The target is an acyl carrier protein from Actinomycetes.

Target sequence: MAQTDQEILEGLAEIVNEETGVEAADVQPEKSFTDDLDIDSLSMMTIVVNAEEKFGVRIPDDEVKNLTTVGDAVKYIQNAQG

Starting minibinder: SMSERERISFELALRIVNFARGYFFERYEASGGDPRLEAAARSAIEIARRLLMGEITPAEAVRMVRETHAAA

The two are predicted to dock like this:
């Protein structure tokens, strides 16, 4: 069952907050994980894995580097669900 | 099934733990030998061992790596 972009964004924001302490309200589509939210690569891997489990998708390691912004991740997850 | 879900969670947890081991080691080298990062790398090795031996759950392994990262 596919979720909306907003539902995915909200879930991802919760994951980012739990893993890094970044405020969920700051986790917006235009934000870069590394440049804007200062998320390091280990935290990013943990976020990805938790997202895979929460949303029922797979994000291959070679795709993780392509998820530059939060919006990139939301789109990837939505497409992978669908 | 619950068994398949547990297998998936194990694989994902092992993926994080193995990545963490490499991450801590790379940062240890970059830091010129920071003992906190050395300890973090050793902890990741032990977490992987305990996960593989069934001594800890996938969720526990991920939590322990997260705590190790925060302390380093």

All structures and binding effects described here are computed rather than measured.

Q: Binder Arg66, on helix 3, rests against target Glu19, forms a salt bridge with it and hydrogen-bonds to the Glu18 backbone. Is Arg66Asn neutral for binding?

A: No, it is predicted to be detrimental, so the starting design remains the incumbent, the best so far. Asn66 hydrogen-bonds to Glu19, and binder Val65 meets target Leu42. The shorter side chain probably gives up too much contact with the two glutamates.

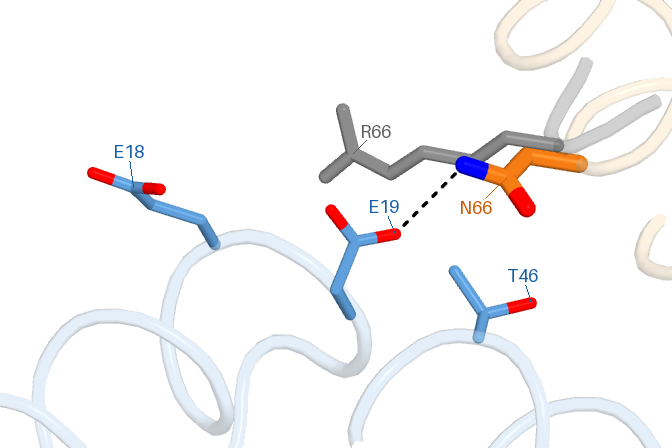
Arg66Asn near target Glu18, Glu19 and Thr46, with the old side chain gray, the new one orange and target residues blue. Each close-up shows one of several predicted models, with close polar atoms joined by dashes; only those that persist from model to model count as bonds in the text.

Q: Binder Ile16, on helix 1, lies against target Thr46 and Val49, while Arg66 holds target Glu18 and Glu19. Does Ile16Leu + Arg66His bind less well than the incumbent?

A: No, it is predicted to bind better, and both edits are kept. Leu16 contacts target Met45 and Thr46, and His66 rests on Glu19. Binder Val65 gains target Leu42, while binder Leu12 leaves Val49. Reaching the hydrophobic Met45 may help, but this round cannot separate the edits.

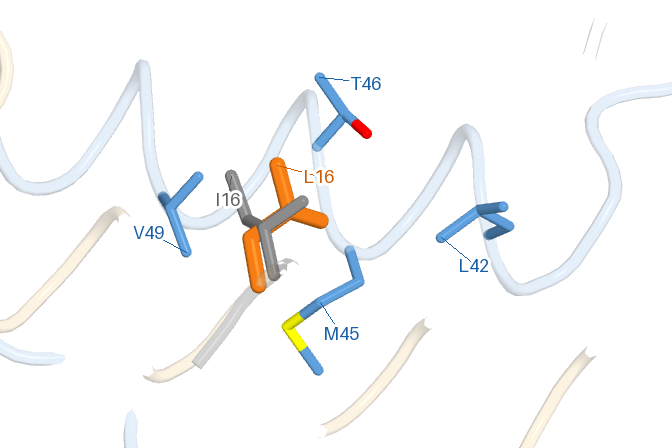
Ile16Leu near target Leu42, Met45, Thr46 and Val49.

Q: Binder Phe19, on helix 1, covers target Ser41, Leu42 and Met45. How does Phe19His affect the bound state?

A: The modelled complex is destabilised, and the edit is dropped. His19 keeps those contacts and adds a hydrogen bond to the Ser41 backbone. A polar ring probably suits this largely greasy patch less well.

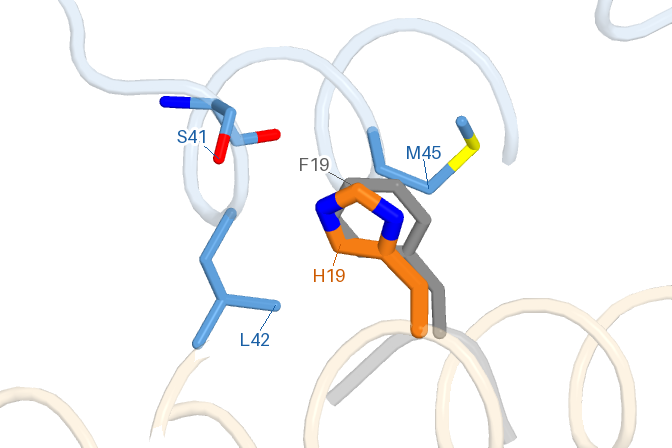
Phe19His beside target Ser41, Leu42 and Met45.

Q: Binder Met2, in a loop, has no steady target contact, and Ser9, on helix 1, grazes target Glu53. Is Met2Glu + Ser9Arg a neutral change?

A: No, it is predicted to be highly detrimental, and the incumbent stays. No reliable bound arrangement emerges. Arginine might seem a natural partner for glutamate, but neither edit's part in the loss can be determined.

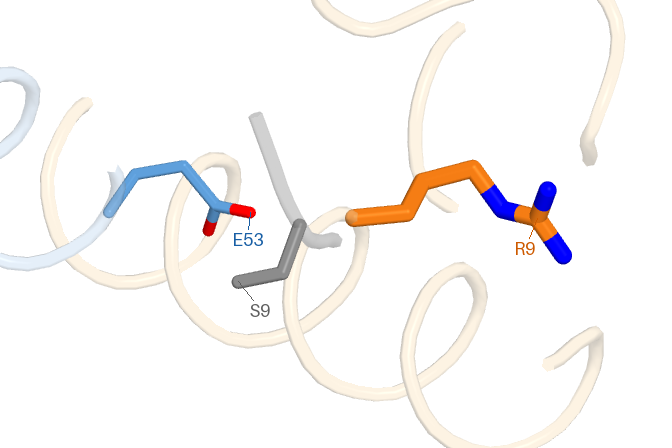
Ser9Arg near target Glu53, with the variant laid onto the earlier design's pose.

Q: Binder Glu4, on helix 1, makes no lasting contact with the target. Does the Glu4Asp variant bind less well?

A: No, it is expected to bind about as well, and the incumbent is retained. Asp4 keeps the negative charge and likewise has no steady partner.

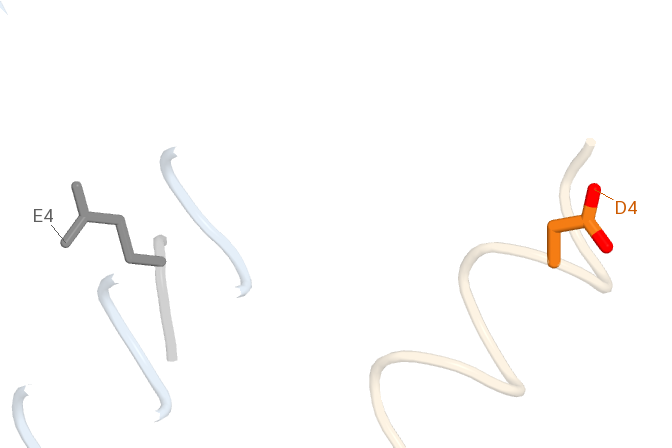
Glu4Asp, with the old binder laid onto the new pose and no target residue close enough to draw.

Q: At that same unengaged position, how would you characterise the impact of Glu4Trp?

A: The computed bound state is greatly destabilised, so Glu4 stays. The variant cannot be placed on the target with confidence, and the contacts do not explain why.

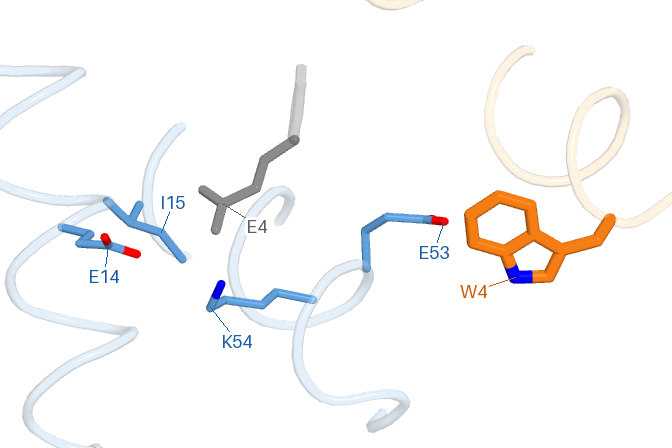
Glu4Trp laid onto the earlier design's pose, near target Glu14, Ile15, Glu53 and Lys54.

Q: Binder Leu16 sits against target Met45 and Thr46. Is Leu16Val neutral as far as binding goes?

A: No, it is predicted to be detrimental and is discarded. Val16 touches target Val49 instead, while binder Arg15 picks up Met45. Valine is hydrophobic too, but seems too short to fill leucine's place.

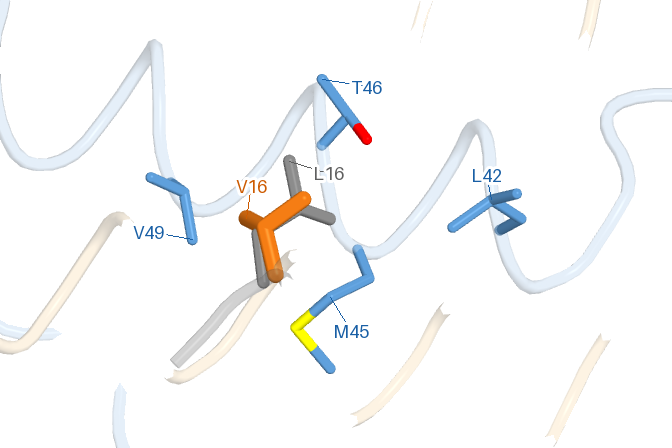
Leu16Val among target Leu42, Met45, Thr46 and Val49.

Q: Leu16Ala replaces the same binder leucine over target Met45 and Thr46. Does this variant bind less well than the incumbent?

A: Yes, far less well in the prediction, and leucine stays. There is no dependable pose to inspect, but a lone methyl group would presumably leave the patch poorly covered.

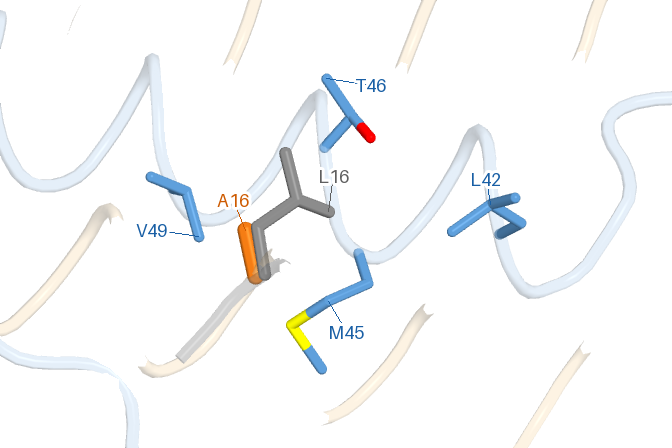
Leu16Ala with target Leu42, Met45, Thr46 and Val49.

Q: Binder Ile8, on helix 1, has no steady partner on the target. What does Ile8Gln do to the bound state?

A: The modelled complex is stabilised, and this variant becomes the incumbent. Gln8 brushes target Glu52, Glu53, Val57 and Arg58. A polar amide may suit this charged rim better than a hydrocarbon, though such faint contacts are thin evidence.

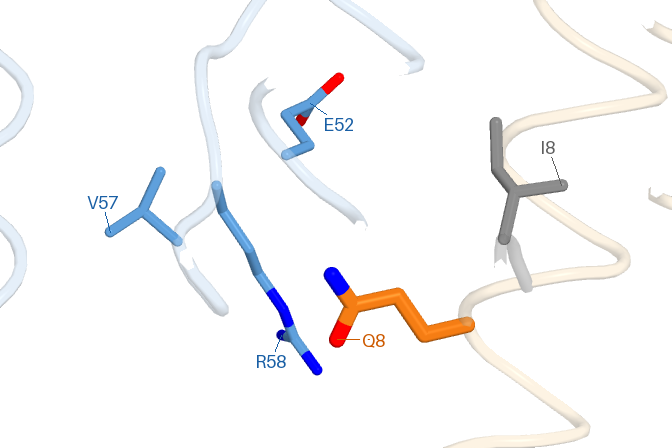
Ile8Gln near target Glu52, Val57 and Arg58, with the old binder laid onto the new pose.

Q: On binder helix 1, Leu12 leans on target Glu52 and Glu53, while Tyr23 lies against target Asp40 and Leu42 and hydrogen-bonds to the aspartate. Is Leu12Met + Tyr23Arg neutral?

A: No, it is predicted to be very detrimental, and neither edit is kept. No trustworthy pose results. Losing tyrosine's ring and hydroxyl is a plausible cause, but the more flexible methionine could also contribute.

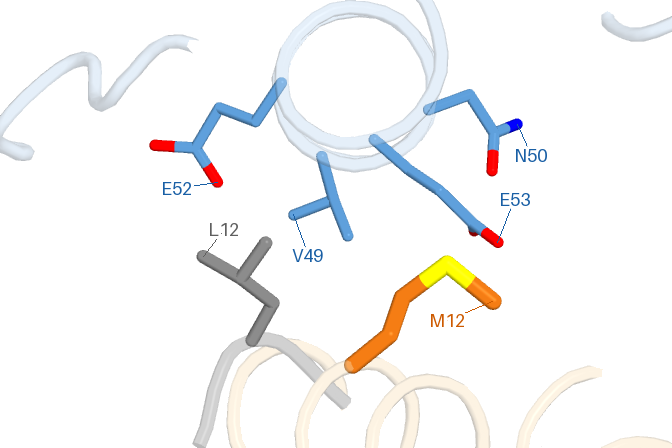
Leu12Met with target Val49, Asn50, Glu52 and Glu53.

Q: Binder Ile45, on helix 2, makes no steady target contact. Does Ile45Asp bind less well than the incumbent?

A: No, it is predicted to bind better and is carried forward. Asp45 has no steady target contact either, so the interface offers no explanation for the gain.

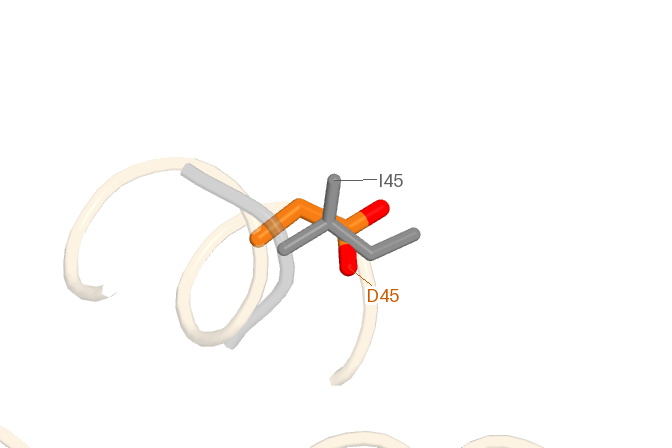
Ile45Asp, with no target residue close enough to draw.

Q: Binder His66 now both rests on target Glu19 and hydrogen-bonds to it. What is the impact of His66Lys?

A: The computed bound state is destabilised, so histidine stays. Lys66 still lies against Glu19, but bonds to the target's Glu18 backbone instead. Combining close packing with a direct bond to Glu19 may matter more than carrying a positive charge.

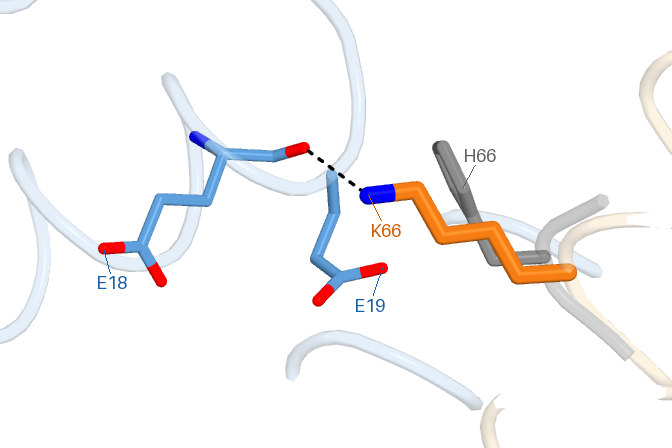
His66Lys beside target Glu18 and Glu19.

Q: Binder Glu11, on helix 1, only skims target Arg58. Is Glu11Asp a neutral change?

A: Yes, it is predicted to be roughly neutral, and the incumbent stands. The shorter Asp11 loses that faint contact, which was probably worth little.

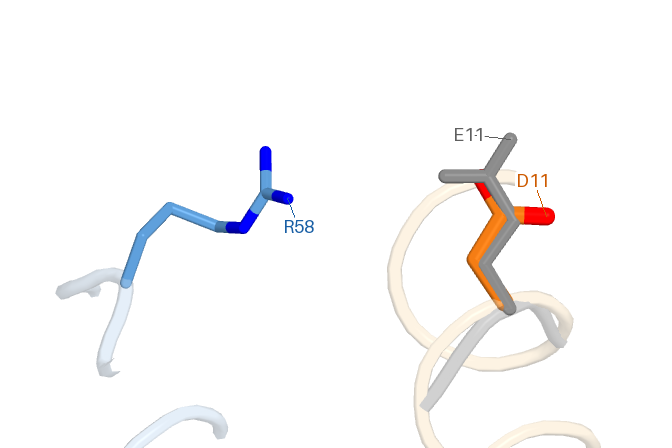
Glu11Asp near target Arg58.

Q: Leu16Gln puts an amide where the binder's leucine meets target Met45 and Thr46. Does the variant bind less well?

A: Yes, it is predicted to bind far less well and is rejected. Gln16 contacts target Val49 instead, and binder Leu12 trades target Glu52 for Val49. Binder Ser9 loses its hydrogen bond to target Glu53, and binder Val65 leaves target Leu42. Giving up hydrophobic contact with Met45 may unsettle the wider interface.

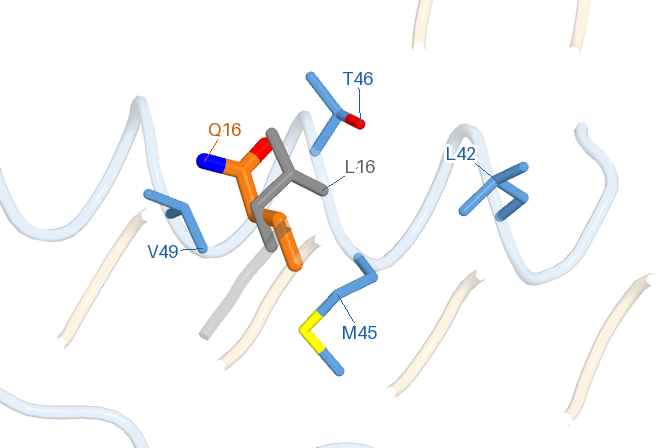
Leu16Gln among target Leu42, Met45, Thr46 and Val49.

Q: In the incumbent, binder Ser9 hydrogen-bonds to target Glu53. How does Ser9Asn affect the bound state?

A: The modelled complex is destabilised, and serine is retained. Asn9 merely grazes Glu53, suggesting that the small hydroxyl has the better geometry for this bond.

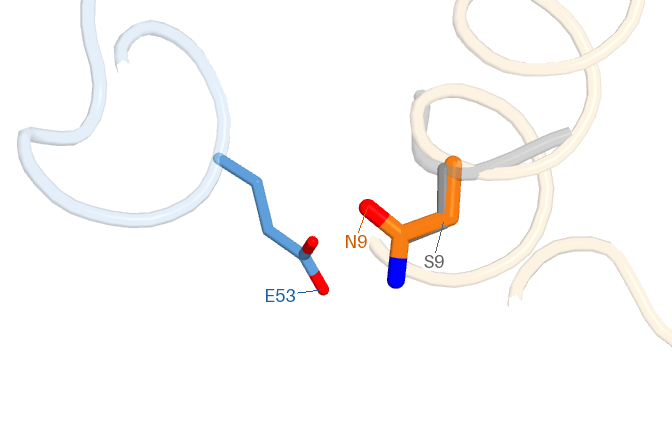
Ser9Asn beside target Glu53.

Q: Leu16Ile restores the starting residue where the binder touches target Met45 and Thr46. Is it neutral for binding?

A: No, it is predicted to be strongly detrimental, so Leu16 stays. Ile16 keeps Thr46 but swaps Met45 for target Val49. Binder Leu12 again trades target Glu52 for Val49, and Ser9 loses its bond to target Glu53. Since these side chains are isomers, the position of the branch likely matters. This round also supports a role for leucine in the earlier paired gain.

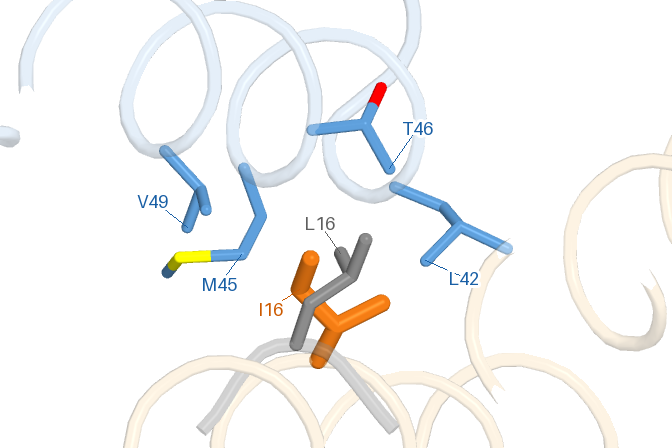
Leu16Ile among target Leu42, Met45, Thr46 and Val49.

Q: Binder His69, on helix 3, hydrogen-bonds to target Asp40 and sits against Leu42 and Ser43. Does His69Leu bind less well than the incumbent?

A: Yes, predicted binding is much weaker, and the edit is dropped. Leu69 keeps only the Leu42 contact. Its side chain cannot hydrogen-bond to Asp40, which probably accounts for much of the loss.

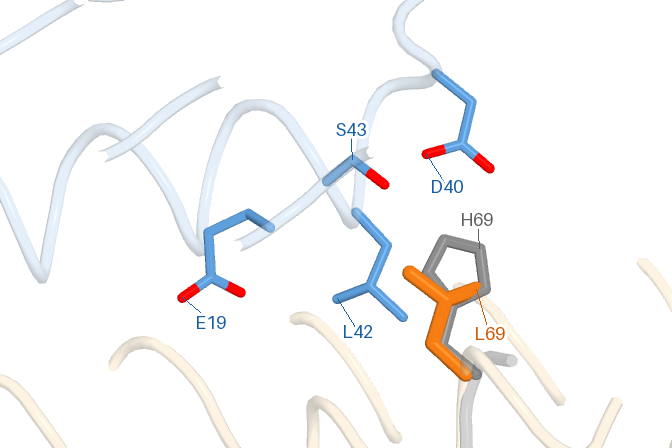
His69Leu near target Glu19, Asp40, Leu42 and Ser43.

Q: Binder Val62, on helix 3, scarcely reaches target Thr46, Val49 and Asn50. How would you characterise the impact of Val62Lys?

A: The computed bound state is stabilised, and the edit is kept. Lys62 hydrogen-bonds to Asn50 and forms a salt bridge with target Glu53. Binder Leu12 and Leu16 both gain Val49, though His69 loses target Ser43. The long, positive side chain appears to reach polar partners that valine cannot use.

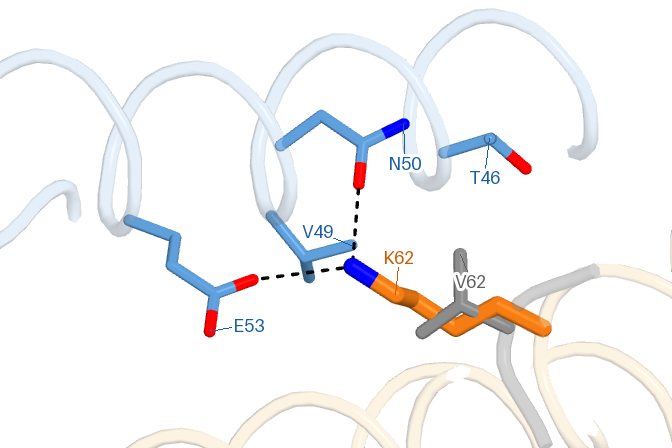
Val62Lys near target Thr46, Val49, Asn50 and Glu53.

The best design carries Ile8Gln + Ile16Leu + Ile45Asp + Val62Lys + Arg66His. It has a confidently modelled interface and is predicted to bind far better than the start.

Final sequence: SMSERERQSFELALRLVNFARGYFFERYEASGGDPRLEAAARSADEIARRLLMGEITPAEAKRMVHETHAAA

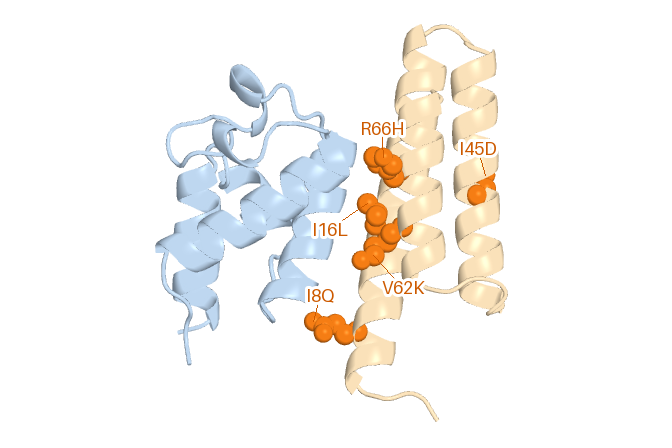
The final complex, with the target pale blue, the binder pale orange and side chains that differ from the start as orange spheres.

Against this target, the predictions favour a closely fitted hydrophobic centre. Binder Leu16 covers target Met45, Thr46 and Val49, with binder Leu12 alongside. Binder Phe19 spans target Ser41, Leu42 and Met45, and the binder's Ala20, Tyr23, Phe24 and Val65 gather around that same Leu42.

Around this centre, they favour hydrogen-bond donors and positive charges placed to meet the target's acids. The binder offers Tyr23 and His69 to Asp40, His66 to Glu19, Ser9 and Lys62 to Glu53, and Arg15 to Glu52 and Asp61. Binder Gln8 and Asp45 are also preferred, for less clear reasons.

On the binder, the predictions disfavour shorter, beta-branched or polar replacements for Leu16, histidine at 19, leucine at 69, asparagine at 9, asparagine or lysine at 66, and tryptophan at 4.